The target is an ASCH domain-containing protein from Rhodobacterales.

Target sequence: MAELKDVQARYPGAETFSFGDTPALIADLTALVRSGAKRATCTARVEVEAGQEQMPVIGRRDIALDADGRPALVIETKELVETTWADMPAHMALAEGEDDTLESWKAGHRRYYERKGIFSEDMVLIWERFEVVEEF

Starting nanobody, numbered sequentially along the chain: EVQLVESGGGLVQAGGSLGLSCSASGLTGIRWSSGWYRQAPGKQREFVARILWNGITIYADTVKGRFTISRDNAKNTVYLQMNSLKPEDTAVYYCSSGRRYGPEYWGQGTLVTVSS

Structure prediction before any mutation:
């Protein structure tokens, strides 16, 4: 079992984050990353501005925590694209590995942001593509 | 309305096997993930196993190699096969299901007692 402090020592400057915001979602999305199906994710700009999420930085290695708050993965951000929920390109939505169609991606992410109280059709999303550096 | 009903709980001797079922009604569409959780007296509910909408499975370390989660989409039923049971596995087992980014629904639980 990897300890967070030991992983942080190997990756100085890494931020910690979770894929998702509830234990079930974190477990599911982390499993998609482990499987290779998920290699992209979105961060809402309003959450970055509110200090609730961290801005991804190309080349930075960050630590994804599992549902129990333990290190699950280290990822490296490779690409960033700013878009909106309404204008999300299909190929970027599908790269998140969660959906087979753009329509499914839009429906799911609308549910997510509505539950968080921040949804609007023009909401700005920071889409990132990443690679997995280490799995624990 | 979504309803989850667990069945298959009971009393079993250590080293034995037991199969749990979770029958779902009211689930519409596709892309449901389902899981099993358990709660022993005086302890917090803990994760046991999960099966994602695309068939990927996840297991808690304490049950890997002994428990198997599976799903029959035609019957809207999720199963937990429990082998090599230990007294530590004694708990109320809860089924859960949820659509990605949607609410998580829970069953009422089924008691599993493993005697030494």
């Amino acid at each position: 079992m990897a300890e967070l402090k030991d992983v942080q020592a190997r990756y100085p400057g890494a931020e910690t984050f979770s894929f998702g915001d509830t234990p079930a979602l974190i477990a599911d999305l982390t499993a998609l990353v482990r499987s290779g199906a998920k290699r992209a994710t979105c961060t809402a700009r309003v959450e970055v501005e509110a200090g609730q999420e961290q801005m991804p930085v190309i080349g930075r290695r960050d630590i994804a925590l599992d549902a129990d708050g333990r290190p699950a993965l280290v990822i490296e951000t490779k690409e960033l694209v700013e878009t909106t929920w309404a204008d999300m390109p299909a190929h970027m939505a599908l790269a998140e590995g969660e959906d087979d169609t753009l329509e499914s991606w839009k429906a799911g992410h609308r549910r997510y942001y509505e539950r968080k109280g921040i949804f609007s059709e023009d909401m700005v999303l920071i889409w990132e593509r990443f690679e997995v550096v280490e799995e624990f | 309305e979504v309803q989850l009903v667990e069945s298959g709980g009971g009393l079993v001797q250590a080293g034995g096997s037991l199969g749990l079922s979770c029958s779902a009604s009211g689930l519409t569409g596709i892309r449901w993930s389902s899981g099993w959780y358990r709660q022993a007296p005086g302890k917090q509910r803990e994760f046991v196993a999960r099966i994602l909408w695309n068939g990927i499975t996840i297991y808690a370390d304490t049950v890997k190699g002994r428990f198997t989660i599976s799903r029959d989409n035609a019957k809207n039923t999720v199963y937990l096969q429990m082998n090599s049971l230990k007294p530590e596995d004694t708990a109320v087992y809860y089924c859960s299901s949820g659509r990605r980014y949607g609410p998580e629904y829970w069953g009422q639980g089924t008691l599993v007692t493993v005697s030494s």

All structures and outcomes are computed predictions, so experiments might show different effects on binding.

The first variant carries I56V in the binder's CDR2 and ranks far worse than the starting design. I56 only grazes target A31, L32 and S35, yet with valine the binder cannot be placed reliably. Such light contacts do not explain so large a penalty for losing a methylene group.

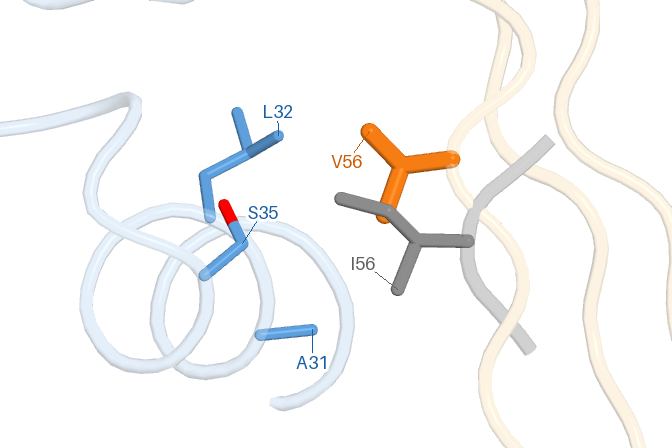
I56V beside target A31, L32 and S35, with the old side chain in gray, the new one in orange and target residues in blue. The close-ups each come from a single predicted structure, whose polar contacts are dashed; the description keeps to bonds found in a majority of the models.

R50Q, also in CDR2, ranks far worse. R50 lies against target A24 and D28 and forms a salt bridge with the latter, whereas the glutamine variant has no dependable predicted arrangement. Glutamine is shorter and neutral, which suggests that the charge pair helps to locate the binder.

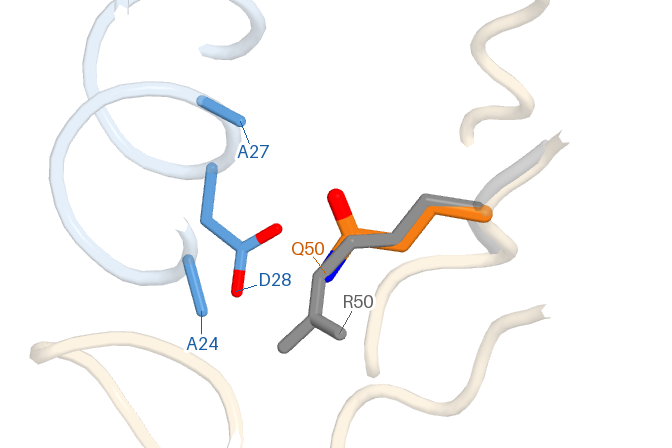
R50Q near target A24, A27 and D28, with the variant laid onto the earlier design's pose.

With I56F, the design ranks worse. An aromatic ring replaces the isoleucine that brushes target A31, L32 and S35, and the binding mode becomes uncertain. Since both a smaller and a larger hydrophobic residue lose ground, isoleucine's particular shape may matter, perhaps within the binder itself.

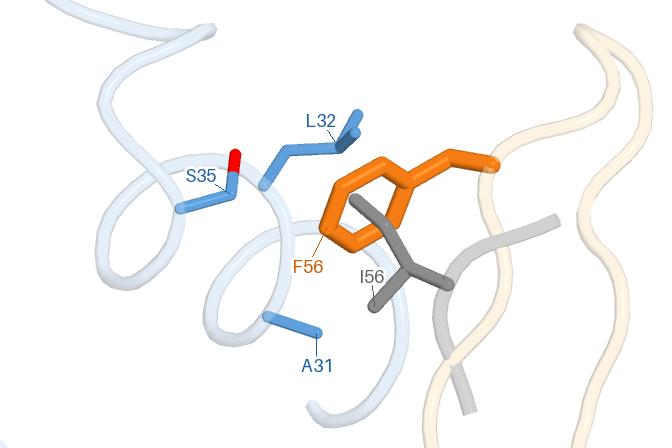
I56F beside target A31, L32 and S35.

The CDR3 substitution Y101F ranks worse. Tyrosine nestles among target L25, L29, E98, G108, H109 and Y112, hydrogen bonding to E98 and H109. Phenylalanine keeps much of the packing but loses those bonds and its contact with L29 and E98. The salt bridge from binder R100 to target E98 also disappears, as does the contact of binder I58 with target A27. The hydroxyl appears to secure the ring at the polar edge of this site.

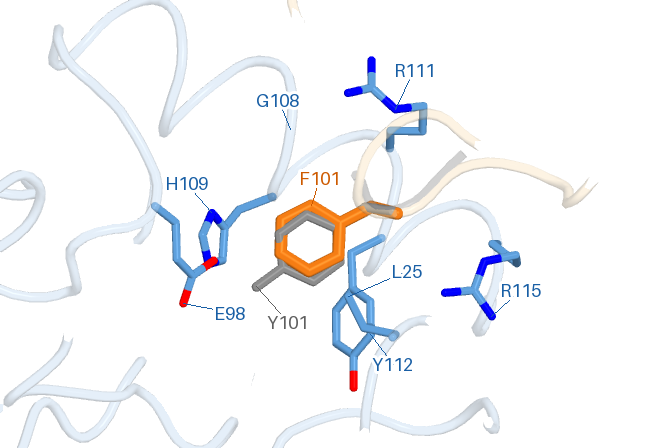
Y101F among target L25, E98, G108, H109, R111, Y112 and R115.

Pairing I30L in CDR1 with G98Y in CDR3 gives a variant that ranks worse. Position 30 has no persistent target contact before or after, while the tyrosine reaches target A24 and L25, which glycine does not. Meanwhile binder R50, I58 and Y101 lose packing against target D28, A27 and L29, respectively. The ring may disturb its neighbours, but the substitutions' effects cannot be separated.

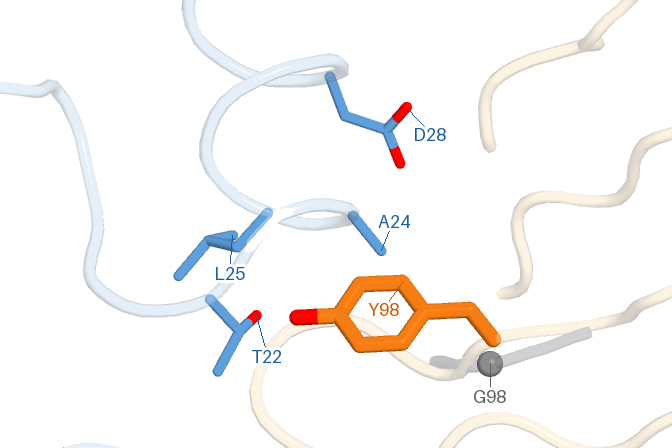
G98Y near target T22, A24, L25 and D28.

S33L in CDR1 and I58T in CDR2 together rank far worse. In the incumbent, S33 hydrogen bonds to target D28 and I58 rests on target A27 and A31; the variant yields no trustworthy placement. Leucine cannot supply that hydrogen bond, and threonine offers the alanines less nonpolar surface, so either could be responsible.

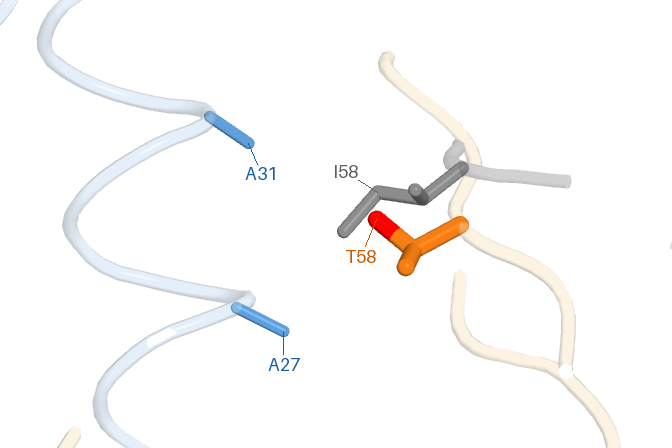
I58T beside target A27 and A31.

The variant bearing L52D in CDR2 ranks far worse. Leucine covers target D28, A31 and L32, but with aspartate the model cannot settle on a binding mode. A carboxylate here would plausibly both forfeit hydrophobic packing and repel D28.

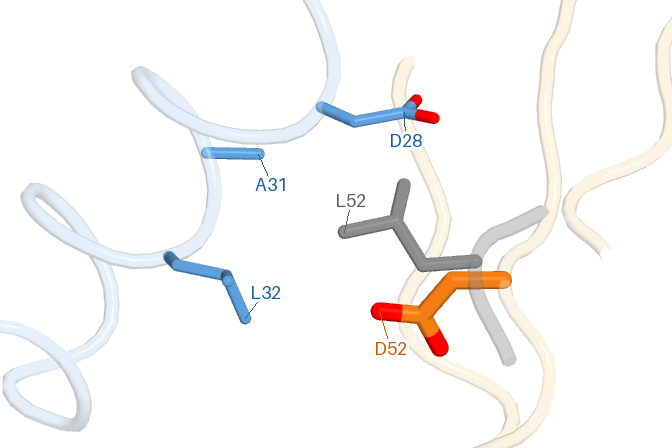
L52D near target D28, A31 and L32, with the variant laid onto the earlier design's pose.

G98M ranks far better and becomes the incumbent. Methionine fits against target A24 and L25, where glycine has no lasting contact. Binder R31 gains a salt bridge to target D99, although binder R50 no longer packs against target D28. The earlier tyrosine reached the same residues in a variant that ranked worse, so contact alone seems insufficient; a flexible, unbranched chain may fill the space with less disruption.

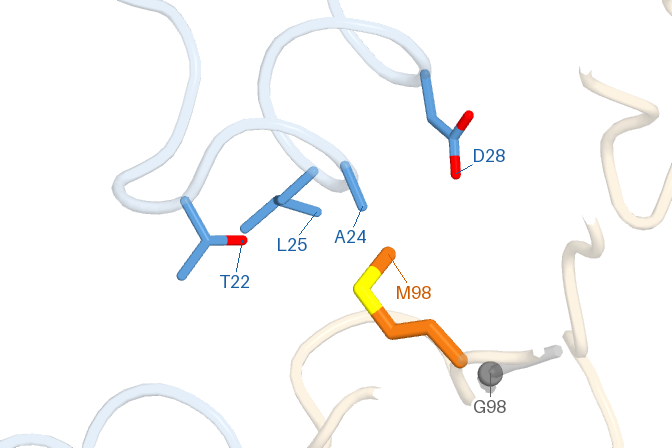
G98M near target T22, A24, L25 and D28.

On this new background, L52M ranks worse. Leucine and methionine both touch target D28 and L32, so the contacts do not account for the difference. Leucine's branched, less mobile side chain may simply fit the helix surface more closely.

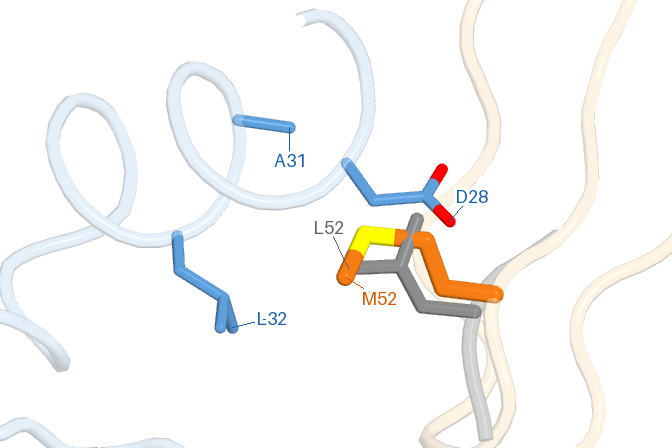
L52M beside target D28, A31 and L32.

Substituting R50L produces a design that ranks far worse. Arginine's salt bridge to target D28 is lost, and leucine lies against target P23 and A24 as the binder shifts. Binder L52 now reaches target A27 and binder W53 hydrogen bonds to D28, but binder S33 loses its bond to D28, and binder R31 its bridges to target D99 and D100. Binder D61 also approaches the like-charged target D68. Together with R50Q, this points to arginine as an anchor for the whole orientation.

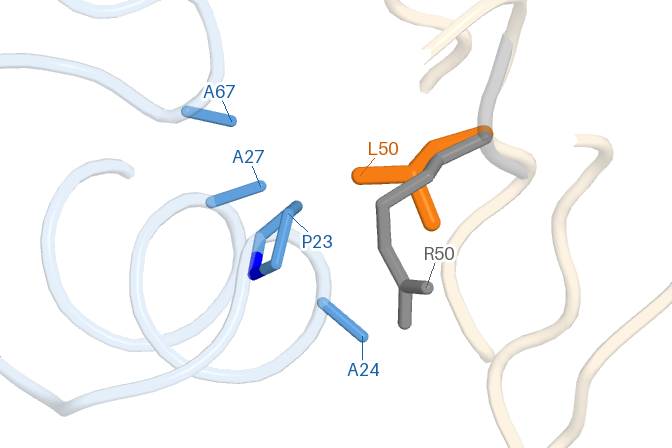
R50L near target P23, A24, A27 and A67, with the old binder laid onto the new pose.

The CDR1 pair T28I and I30S ranks better, and both substitutions are carried forward. Neither new residue contacts the target consistently, and the faint touch of I30 on target S104 is gone. Binder R100 gains a hydrogen bond to the backbone of target E98, while moving near the like-charged target R111. The benefit may be indirect, through loop conformation, and cannot be assigned to either substitution.

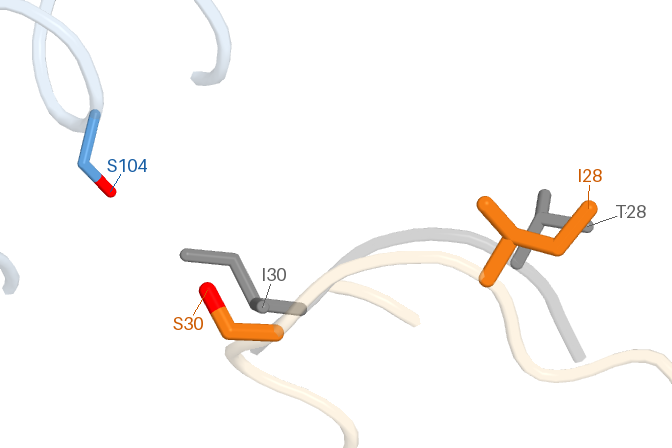
T28I and I30S, shown with target S104.

R100L in CDR3 ranks better and joins the incumbent. Arginine forms salt bridges with target E98 and D99 and hydrogen bonds to the E98 backbone, but it also sits close to target R111. Leucine gives up those side-chain bonds while still lying against E98 and keeping the backbone hydrogen bond to R111. Relief of repulsion, or a lower cost of burying the side chain, may outweigh the lost charge pairs.

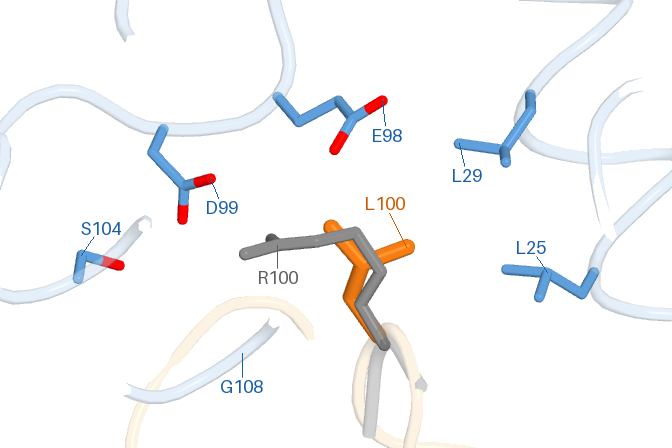
R100L among target L25, L29, E98, D99, S104 and G108.

With R31N in CDR1, the ranking is about the same, and the incumbent stays. The salt bridge to target D99 gives way to hydrogen bonds with D99 and the backbone of target E98. This acidic loop appears to accept a neutral donor as readily as a positive charge.

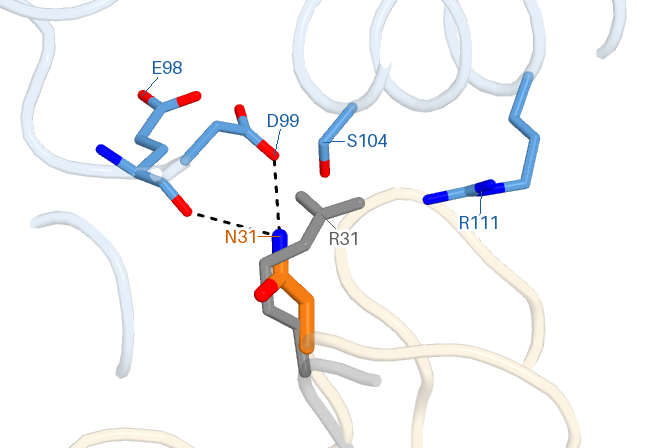
R31N near target E98, D99, S104 and R111.

R99I in CDR3 ranks roughly level with the incumbent and is not retained. Both side chains lean on target R111, and isoleucine removes the close approach of like charges. That this brings no clear gain suggests the repulsion is mild here, perhaps screened by solvent.

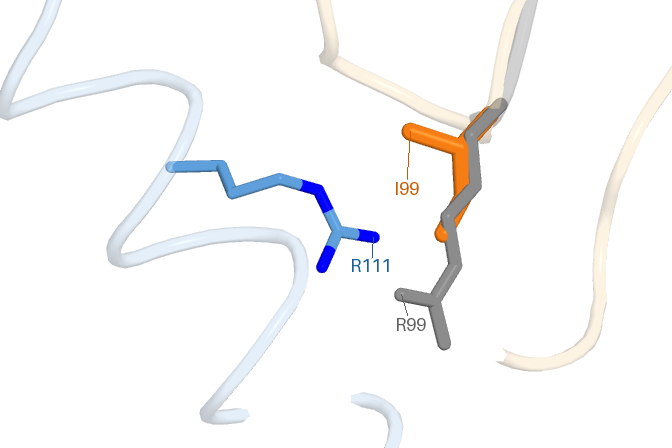
R99I beside target R111.

The substitution L52R ranks far worse. Arginine keeps leucine's contact with target L32 and turns its packing against target D28 into a salt bridge. However, D28 is already served by binder R50 and S33 in the incumbent, and another charge may be costly to bury. With aspartate and methionine also losing ground, the site seems to favor a compact hydrophobic residue.

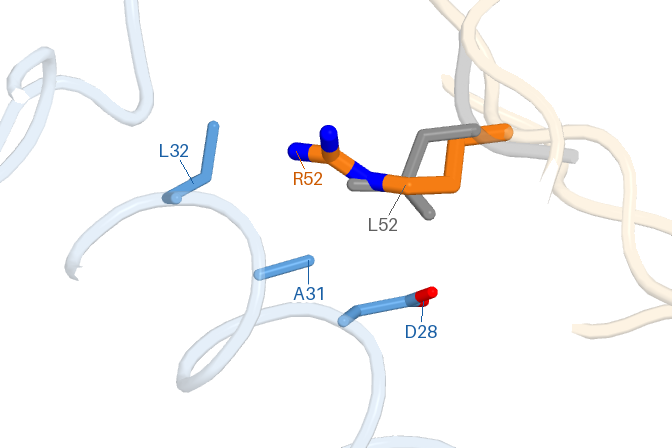
L52R beside target D28, A31 and L32.

E104Y, in CDR3, ranks far worse. Glutamate just skims target A24, and tyrosine finds no stable partner. Elsewhere, binder S30 gains a hydrogen bond to target D100, and binder R31 settles against target E98 and D100 but loses its bridge to D99. Binder S33 lets go of target D28, and binder M98 of target A24. These scattered changes suggest that E104 supports the arrangement of the loops.

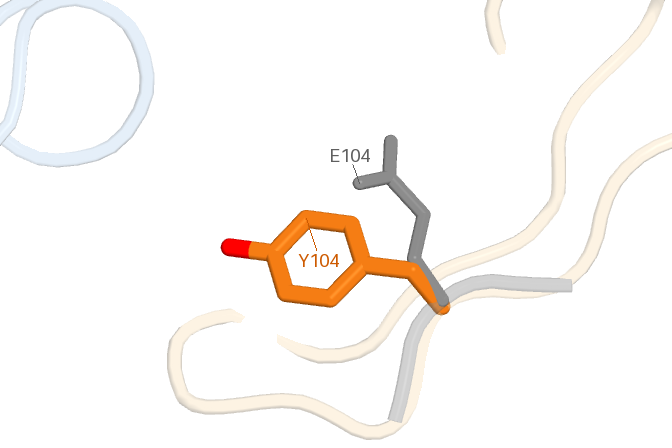
E104Y, with the old binder laid onto the new pose and no target residue close enough to be drawn.

Combining S33R with M98F gives a variant that ranks far worse. Arginine replaces serine's hydrogen bond to target D28 with packing and a salt bridge, while phenylalanine loses methionine's hold on target A24 and L25. New contacts from binder S30 and R31 to target D100, and from binder N54 to target S35, come with the loss of binder R31, R50 and I58 contacts to target D99, A24 and A27, respectively. Crowding is plausible, though either larger residue could cause it.

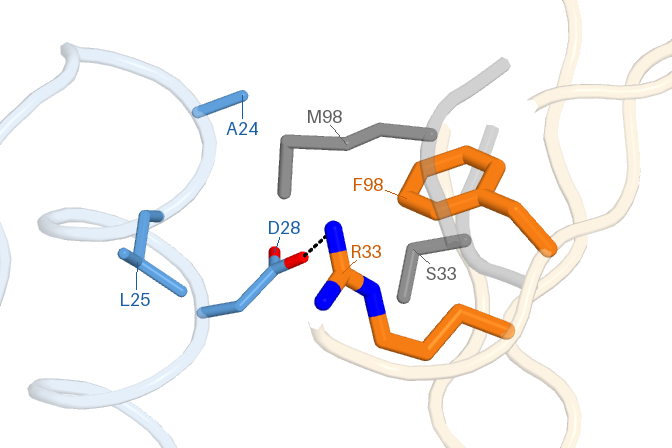
S33R and M98F near target A24, L25 and D28.

Together, I58A and R99E rank far worse. Alanine loses isoleucine's contacts with target A27 and A31, while glutamate converts the like-charge encounter with target R111 into a salt bridge, and binder I56 comes to rest on target S35. Because position 99 tolerates isoleucine, the lost packing at 58 is the likelier cause, but no variant isolates it.

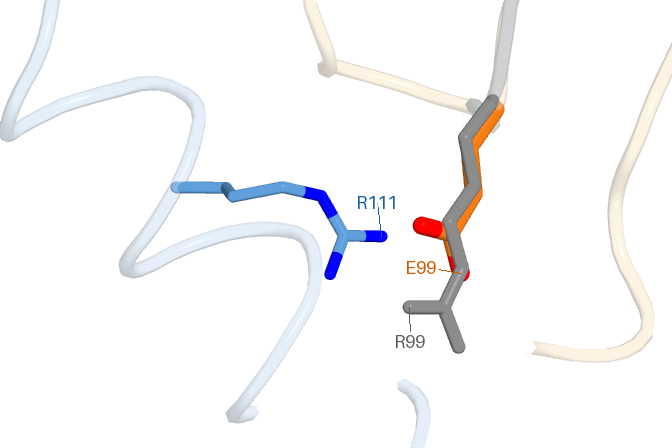
R99E beside target R111.

The best design overall carries T28I, I30S, G98M and R100L. It ranks far better than the starting nanobody, and its interface is predicted with confidence.

Final sequence: EVQLVESGGGLVQAGGSLGLSCSASGLIGSRWSSGWYRQAPGKQREFVARILWNGITIYADTVKGRFTISRDNAKNTVYLQMNSLKPEDTAVYYCSSMRLYGPEYWGQGTLVTVSS

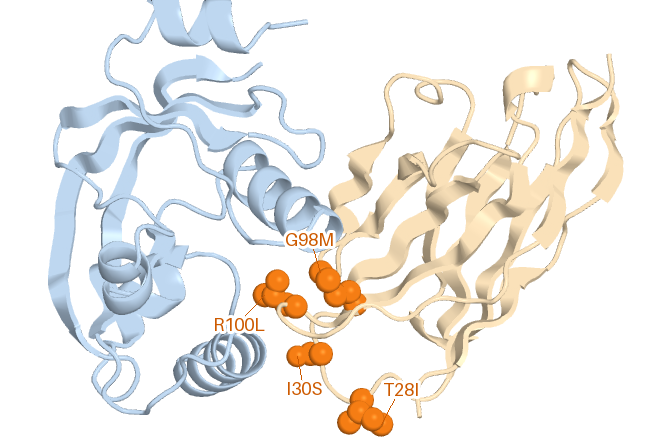
The final complex, with the target in pale blue, the binder in pale orange and side chains that differ from the start as orange spheres.

Against this target, the predictions favor a binder that covers the helix from A24 to L32 with well-fitted hydrophobic side chains: methionine at binder position 98 over target A24 and L25, leucine at 52 and tryptophan at 53 against target L32, and isoleucine at 58 over target A27 and A31. Within that surface, target D28 is best met by arginine at binder position 50, with serine at 33 adding a hydrogen bond.

The other main anchor is tyrosine at binder position 101, its ring among target L25, L29, G108, H109 and Y112 and its hydroxyl bonded to target E98. Beside it, leucine is favored over arginine at binder position 100. There is more latitude at binder position 31, where arginine or asparagine can engage target D99, and at 99, where arginine or isoleucine can lie against target R111.

The predictions disfavor a charge of either sign at binder position 52, removal of the arginine at 50 or the hydroxyl at 101, and the tested replacements of binder I56 and E104, despite their slight contacts. Larger residues at 33, smaller ones at 58 and aromatic rings at 98 are also suspect, though seen only in paired substitutions. Throughout, preserving the fit of existing contacts appears to count for more than adding salt bridges.